The binder covers a surface built mainly from the target's strands and the loops that adjoin them, with helical residues along one side. The patch mixes exposed hydrophobic side chains with charged and polar ones. The target is a DeoR family transcriptional regulator from Enterobacteriaceae, possibly a single domain of it, and the binder is an antibody Fv.

Target sequence: MAKPSTSLLKRRLDIAEIVRKNGEIKVDDLAEMLAVSGVTIRNDLNYLEQQGYLKRSFGVAIYTAQAGAPV

Starting design: VH: EVQLVESGPGLVQPSQSLSITCTVSGFSSTSSLDHWVRQSPGKGLEWLGVILSAGRTMYNAAFISRLSITKDNSKSQVFFKMNSLQPNDTAVYYCDRLELGGPYFNYWGQGTLVTVSA VL: DVLMTQSPLSLPVSLGDQASISCRSSQTLSEDDGTVFLEWYLQKPGQSPKLLIYKASNRLYGVPDRFSGSGSGTDFTLKISRVEAEDLGVYYCFQHLKSPGTFGGGTKLEIK

Computed backbone of the complex, before any changes:
Amino acid sequence: MAKPSTSLLKRRLDIAEIVRKNGEIKVDDLAEMLAVSGVTIRNDLNYLEQQGYLKRSFGVAIYTAQAGAPV
Amino acid sequence: EVQLVESGPGLVQPSQSLSITCTVSGFSSTSSLDHWVRQSPGKGLEWLGVILSAGRTMYNAAFISRLSITKDNSKSQVFFKMNSLQPNDTAVYYCDRLELGGPYFNYWGQGTLVTVSA
Amino acid sequence: DVLMTQSPLSLPVSLGDQASISCRSSQTLSEDDGTVFLEWYLQKPGQSPKLLIYKASNRLYGVPDRFSGSGSGTDFTLKISRVEAEDLGVYYCFQHLKSPGTFGGGTKLEIK
Repeated sequence: MAKPSTSLLKRRLDIAEIVRKNGEIKVDDLAEMLAVSGVTIRNDLNYLEQQGYLKRSFGVAIYTAQAGAPV
Repeated sequence: EVQLVESGPGLVQPSQSLSITCTVSGFSSTSSLDHWVRQSPGKGLEWLGVILSAGRTMYNAAFISRLSITKDNSKSQVFFKMNSLQPNDTAVYYCDRLELGGPYFNYWGQGTLVTVSA
Repeated sequence: DVLMTQSPLSLPVSLGDQASISCRSSQTLSEDDGTVFLEWYLQKPGQSPKLLIYKASNRLYGVPDRFSGSGSGTDFTLKISRVEAEDLGVYYCFQHLKSPGTFGGGTKLEIK
């Protein structure tokens, strides 16, 4: 099934901005805010972590200094 | 080079509070996790808690009632306070910084021995 | 709390040998997306612990490639392909999926 890449990209950019503005946020709170499943939010966060926007630990997504100037 | 140094009291009487200051010198990113860990012969390494770059804290539930971690970024210092010490709190206490962004860098202080008299 | 069990407790080697250290967790350390919340530390004699491996298999900057980590779920291994004197000390695994973070009991790598 083809994914709408524009919609996925927008959601991931929104997550990155939420994490940046808050400094850190619980993964479950993100899933609730965006009305998405836990699996969906974790896949989005995995992508963003691979890109250097954040790190995850103890169920929290944490903004990194590198994400302030992403590649 | 980045260095962490713990500054603590050494000897503490039972029921008293422990305060340790971790001072970070050299260049260091503002995006970091600052953990506190202690090491004792009977219990090995124990994770006590962490303060995140935006100031959020997470504490080991076994210590949450008597533990406070704070920081002052303008002084490059992280503060550890634990109340109501007992003899089984005798350990070497470490601050441990994980810098985020780019290559991960991990820095530990040398540790400070805290002895709680019997 | 997630229990972390290391074996062996002591691993005597000759320099140049391969070493293999096991860590087992009482709960999975893997999330659905494949991310693994397992780290390896080395504490050399008289020193503080130092992070070597994160996410089970990624070497920290400056860690020699003779160190390799593997595993997922509940079973993890750290291998050293050719032990050097600077590798001696106690190795600890650590999980940071669940609070509180928990360390294994350690594996002492020492000369025969």

Binder residues are marked HC (heavy chain) or LC (light chain), and unmarked residues belong to the target. Numbering runs sequentially along each chain and follows no antibody scheme. Nothing here is measured: the structures are predicted, and a computational model judges each change in binding from them.

## Trial 1: LC D33->N

The LC D33->N variant gains predicted affinity over the starting design. In CDR-L1, the aspartate lies against R42 and N46 and forms a salt bridge with target R56. Asparagine still touches N46 and hydrogen bonds to N43 and the backbone of R42. LC E31 takes over the bridge to R56, while the LC D32 bridge to R42 and the LC T35 bond to R56 drop out.

An amide can donate a hydrogen bond where a carboxylate cannot, which may suit this helix better. The substitution is kept.

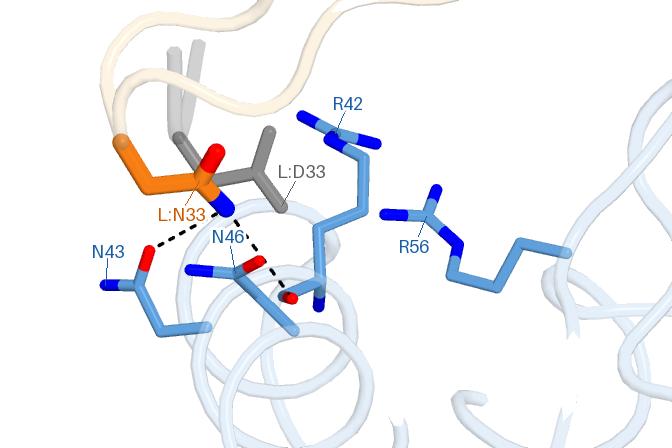
LC D33->N beside target R42, N43, N46 and R56, with the old side chain in gray, the new one in orange and target residues in blue. Throughout, dashed lines are the polar contacts of just the one model drawn; a bond that most other predictions lack is treated as absent in the text.

## Trial 2: LC Y61->W

The binder is altered by LC Y61->W, and its modelled grip stays about as it was. Neither aromatic residue makes a lasting target contact from this CDR-L2 position, so the larger ring probably has nothing to engage. The running best stands.

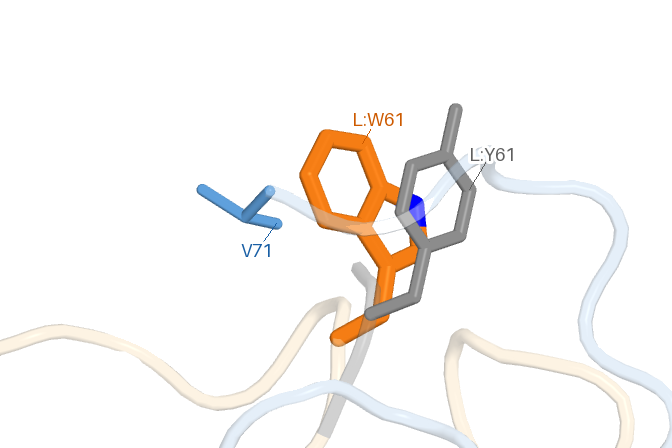
LC Y61->W, shown with target V71.

## Trial 3: HC S53->N

Predicted affinity after HC S53->N is improved. Both serine and asparagine only graze E24 from CDR-H2, so the contacts do not explain the gain. The asparagine joins the running best.

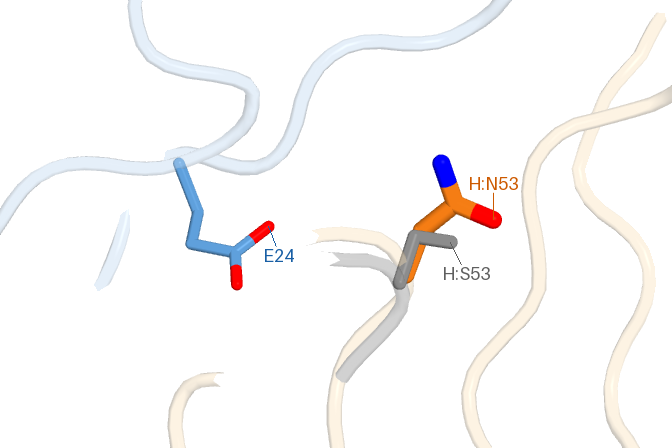
HC S53->N, shown with target E24.

## Trial 4: LC H96->N

Carrying LC H96->N, the design is expected to bind more weakly than the running best. This CDR-L3 histidine hydrogen bonds to S57, rests against F58 and pairs with the F58 backbone. Asparagine does all the same things, and HC Y104 gains contact with target K55. The smaller side chain may fill the space less well, but the contacts show no clear cause. The substitution is set aside.

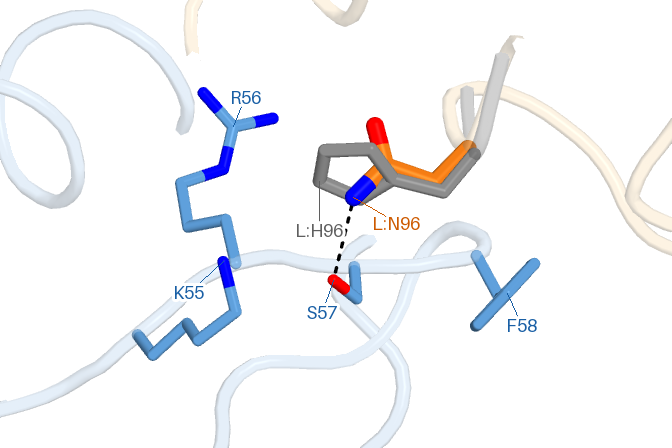
LC H96->N, shown with target K55, R56, S57 and F58.

## Trial 5: LC S99->D

As a result of LC S99->D, computed affinity is lost. The aspartate, like the serine, only brushes F58 from CDR-L3, and HC S31 loses its hydrogen bond to the Y63 backbone. A charge brought near the interface without a partner may cost more in lost hydration than it returns. The running best is unchanged.

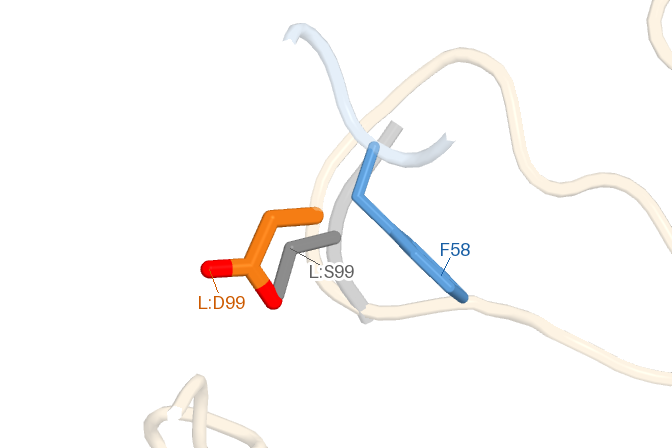
LC S99->D, shown with target F58.

## Trial 6: LC H96->N/LC P100->A

The predicted outcome for LC H96->N/LC P100->A, against the running best, is a gain. LC N96 preserves the histidine's contacts with S57 and F58, and the alanine just reaches F58, where the proline has no stable contact. HC S31 now meets T64, HC N53 makes a backbone hydrogen bond to E24, and HC L100 trades T64 for I62. HC L98 leaves target K55, and LC N33 loses its bond to N43.

Since LC H96->N alone is a loss on the same design, the alanine makes the difference, perhaps because removing proline lets CDR-L3 settle differently. Its effect without the asparagine is untested. Both substitutions are carried forward.

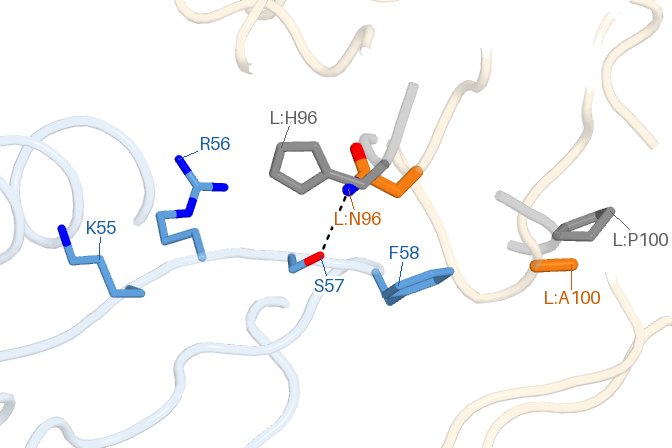
LC H96->N/LC P100->A, shown with target K55, R56, S57 and F58.

## Trial 7: HC G102->K/LC F37->H

The HC G102->K/LC F37->H variant loses a great deal of predicted affinity. The CDR-H3 glycine makes a backbone hydrogen bond to Q66, which the lysine hardly reaches. In CDR-L1, the phenylalanine lies against target R56, while histidine makes only glancing contact. Also lost are a salt bridge from LC D32 to R42, present again in the running best, and a backbone pairing of LC L97 with G59.

Poorer packing on the arginine and extra positive charge near a basic surface are both plausible causes, and this trial cannot separate them. Neither substitution is kept.

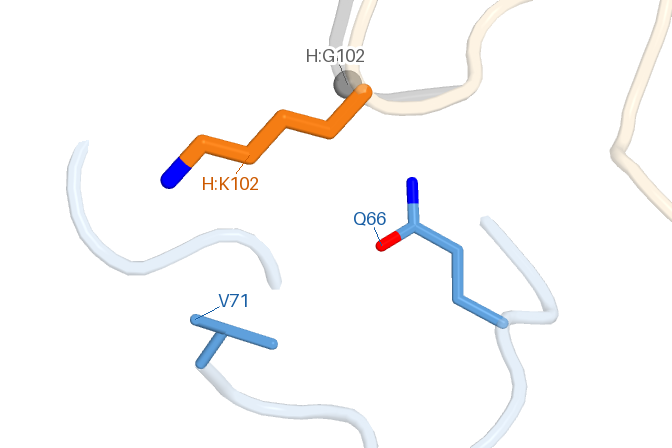
HC G102->K, shown with target Q66 and V71.

## Trial 8: HC G102->I

Altering the binder by HC G102->I leaves its computed grip much as it was. Isoleucine replaces the backbone hydrogen bond to Q66 with packing against the same residue, apparently an even trade. There seems to be room for a side chain here, but the running best keeps glycine.

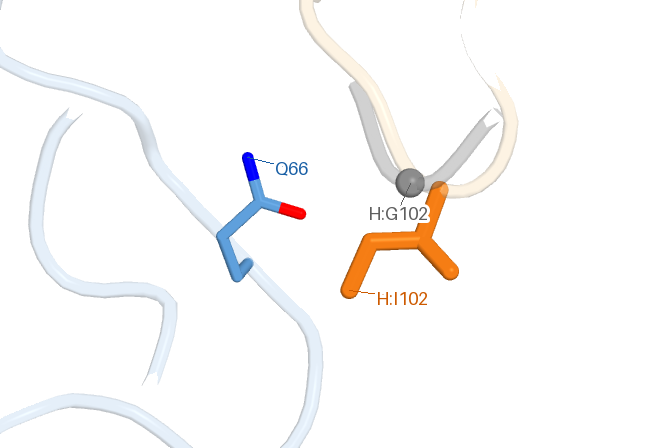
HC G102->I, shown with target Q66.

## Trial 9: LC S99->D

Modelled affinity after LC S99->D, now made on the current running best, is improved. Where serine only skims F58, the aspartate forms a backbone-to-backbone hydrogen bond with it, and neighbouring LC K98 gains a salt bridge to D28.

The same substitution is a loss in trial 5, and the two backgrounds differ only by LC H96->N/LC P100->A. Those changes probably let the loop take a shape in which aspartate helps, even though its own carboxylate shows no target partner. This variant becomes the running best.

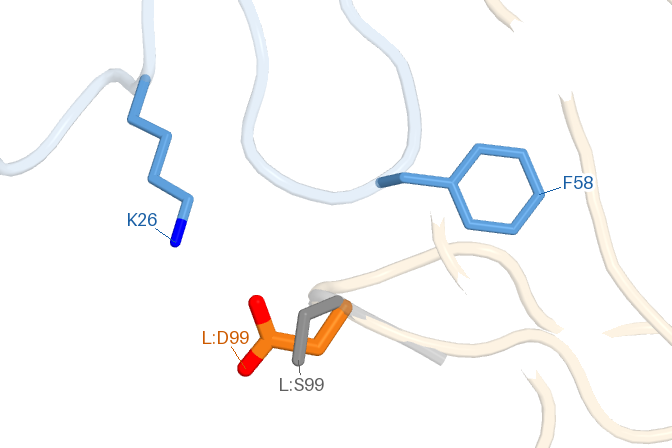
LC S99->D, shown with target K26 and F58.

## Trial 10: HC G101->E/LC F37->L

Carrying HC G101->E/LC F37->L, the design is predicted to be a far weaker binder than the running best. Beforehand, the CDR-H3 glycine lightly touches target K55 and Q66, and the phenylalanine rests on target R56. The variant cannot be placed reliably on the target, so its contacts are unknown.

As in trial 7, a large loss accompanies replacement of LC F37. This suggests that its ring matters against the arginine, though neither trial isolates it. The pair is dropped.

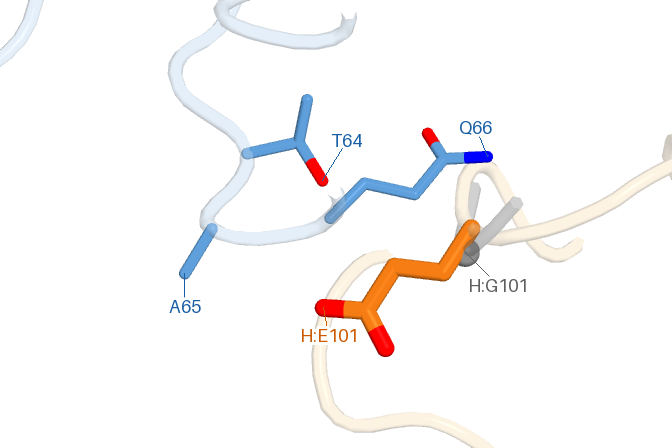
HC G101->E, shown with target T64, A65 and Q66.

## Trial 11: HC L33->P/HC R56->S

As a result of HC L33->P/HC R56->S, much predicted affinity is lost. The CDR-H1 leucine sits against F58 and I62, whereas proline retains only a faint touch on I62. In CDR-H2, serine keeps the arginine's contacts with E24, adds a hydrogen bond to it and removes a positive charge near K26, but gives up V60.

The lost hydrophobic packing may outweigh the polar improvements, and proline may also distort its loop. Neither substitution can be singled out, and neither is kept.

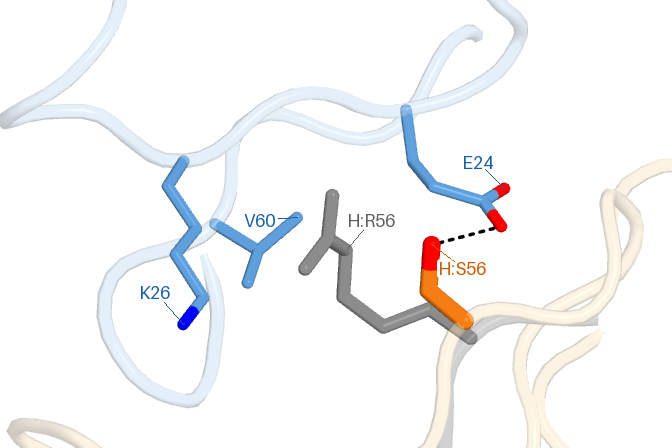
HC R56->S, shown with target E24, K26 and V60.

## Trial 12: HC L52->F

The computed outcome for HC L52->F, compared with the running best, is a wash. This CDR-H2 leucine contacts E24, V60 and I62, and phenylalanine reaches F58 as well. HC L100 gains a backbone hydrogen bond to target K55, and LC D99 a salt bridge to K26. However, HC V50 comes away from F58 and HC A54 from G23, so the ring seems to displace about as much as it adds. Leucine stays.

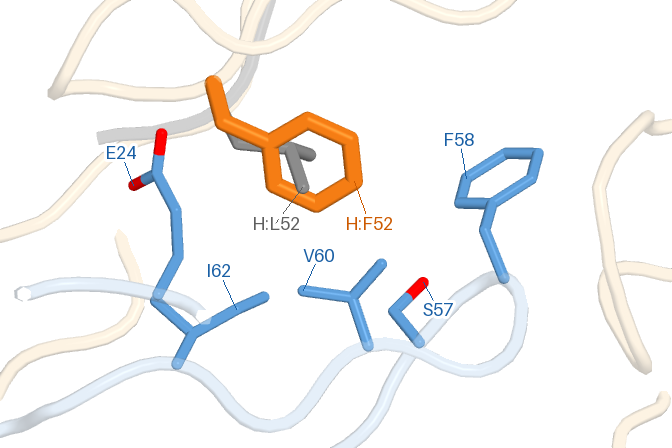
HC L52->F, shown with target E24, S57, F58, V60 and I62.

## Trial 13: LC N96->I

The LC N96->I variant suffers a large loss of predicted affinity. Isoleucine still leans on F58 but lacks the asparagine's hydrogen bonds to S57 and the F58 backbone. LC D99 also loses its backbone bond to F58. In CDR-L1, the R42 salt bridge passes from LC D32 to LC E31, and LC N33 bonds to N43 instead of R42.

Histidine and asparagine both support the hydrogen bonds at this position, so a branched, nonpolar side chain probably upsets how CDR-L3 pairs with the target. Asparagine is retained.

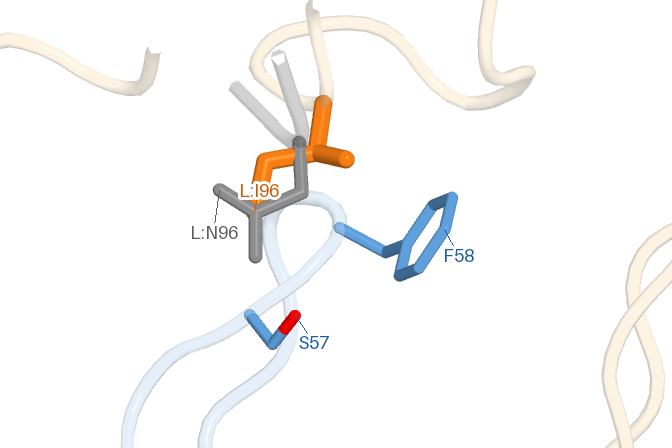
LC N96->I, shown with target S57 and F58.

## Trial 14: HC G101->S

The binder is altered by HC G101->S, and its predicted grip is about the same. Serine makes fuller contact with Q66 than glycine does, and the HC L100 backbone bonds to target K55, but LC D32 loses its bridge to R42. These changes may cancel out. The running best stands.

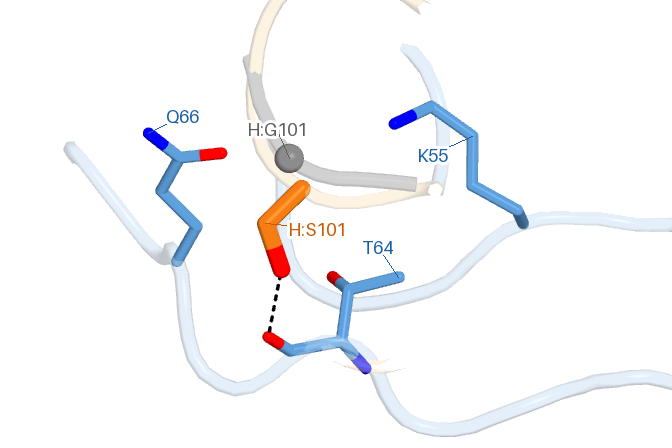
HC G101->S, shown with target K55, T64 and Q66.

## Trial 15: HC M58->F

Expected affinity after HC M58->F is essentially unchanged. The CDR-H2 methionine lies against target F58 and V60, and phenylalanine holds both while extending to K26. HC L100 gains the backbone bond to target K55, while HC R56 loses touch with V60. Either hydrophobic side chain appears to cover this spot adequately, and methionine stays.

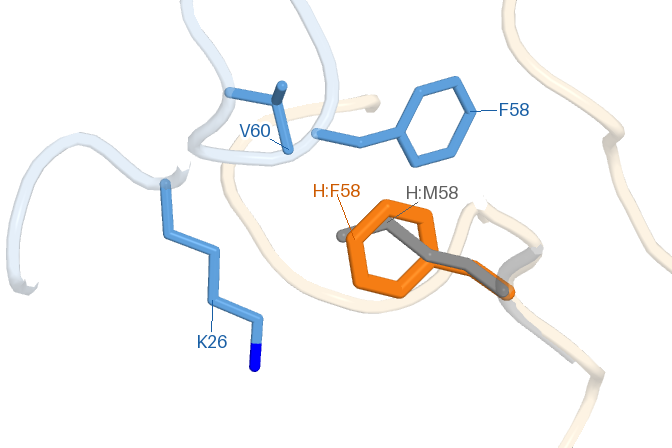
HC M58->F, shown with target K26, F58 and V60.

## Trial 16: HC L33->Q

Carrying HC L33->Q, the design is modelled as a weaker binder than the running best. Glutamine gives up the leucine's packing against F58 and I62 and hydrogen bonds to S57, while LC N96 loses its own bond to that serine. Elsewhere, HC L100 bonds to target K55, and LC E31 replaces LC D32 at R42.

The likely cost is hydrophobic contact surrendered for a hydrogen bond that merely changes hands. This fits trial 11, where proline also loses that packing. Leucine is retained.

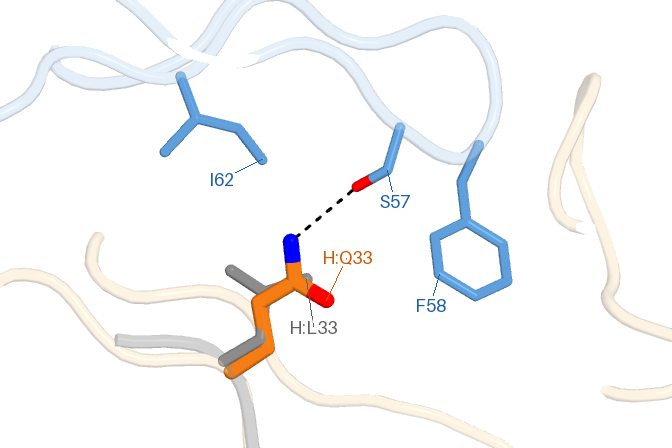
HC L33->Q, shown with target S57, F58 and I62.

## Trial 17: HC L52->Y

As a result of HC L52->Y, computed affinity falls steeply. Tyrosine keeps the leucine's contacts with E24, V60 and I62 and adds a hydrogen bond to the S57 backbone. Around it, HC M58 leaves target F58 and meets K26, and HC A54 leaves G23. HC L100 again bonds to target K55, and the R42 bridge moves from LC D32 to LC E31.

Phenylalanine is tolerated here, so the hydroxyl is the likely problem. Fitting it into a hydrophobic cluster may disturb more than its hydrogen bond repays. The substitution is dropped.

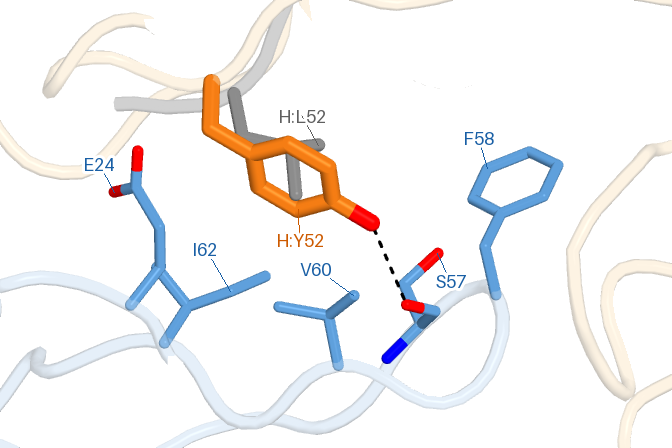
HC L52->Y, shown with target E24, S57, F58, V60 and I62.

## The final design and what the target wants

The best design overall is the one from trial 9, carrying HC S53->N/LC D33->N/LC H96->N/LC S99->D/LC P100->A. It is predicted to bind far better than the start, with moderate confidence in the modelled interface.

Final design: VH: EVQLVESGPGLVQPSQSLSITCTVSGFSSTSSLDHWVRQSPGKGLEWLGVILNAGRTMYNAAFISRLSITKDNSKSQVFFKMNSLQPNDTAVYYCDRLELGGPYFNYWGQGTLVTVSA VL: DVLMTQSPLSLPVSLGDQASISCRSSQTLSEDNGTVFLEWYLQKPGQSPKLLIYKASNRLYGVPDRFSGSGSGTDFTLKISRVEAEDLGVYYCFQNLKDAGTFGGGTKLEIK

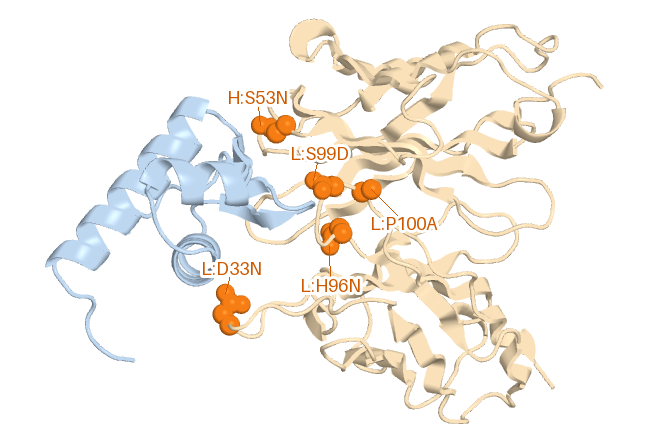
The whole final complex, with the target in pale blue, the binder in pale orange and the side chains that differ from the start as orange spheres.

The predictions favor a hydrophobic cradle for target F58, V60 and I62, supplied by HC L33, HC W47, HC V50, HC L52, HC M58 and LC F94. Leucine serves well at HC positions 33 and 52, and phenylalanine is tolerated without benefit at HC positions 52 and 58. Next to this cluster, CDR-H2 holds E24 through backbone hydrogen bonds, with asparagine preferred to serine at HC position 53.

Along target S57 to G59, they favor a CDR-L3 that hydrogen bonds to the target's backbone, with a polar side chain at LC position 96 to engage S57. LC N96, LC D99 and LC A100 are best treated as a set, since the first two each lower predicted affinity while LC P100 remains.

Around target R42 and R56, the favored arrangement has acidic LC E31 and LC D32, a neutral amide at LC position 33 and probably the aromatic ring of LC F37. Salt bridges from LC K55 to E49 and from LC K98 to D28 complete the charge pairing.

The predictions argue against glutamine at HC position 33, tyrosine at HC position 52 and isoleucine at LC position 96. More broadly, they discourage giving up packing on F58 for a new hydrogen bond, and they show no benefit from added bulk near Q66 or at LC Y61.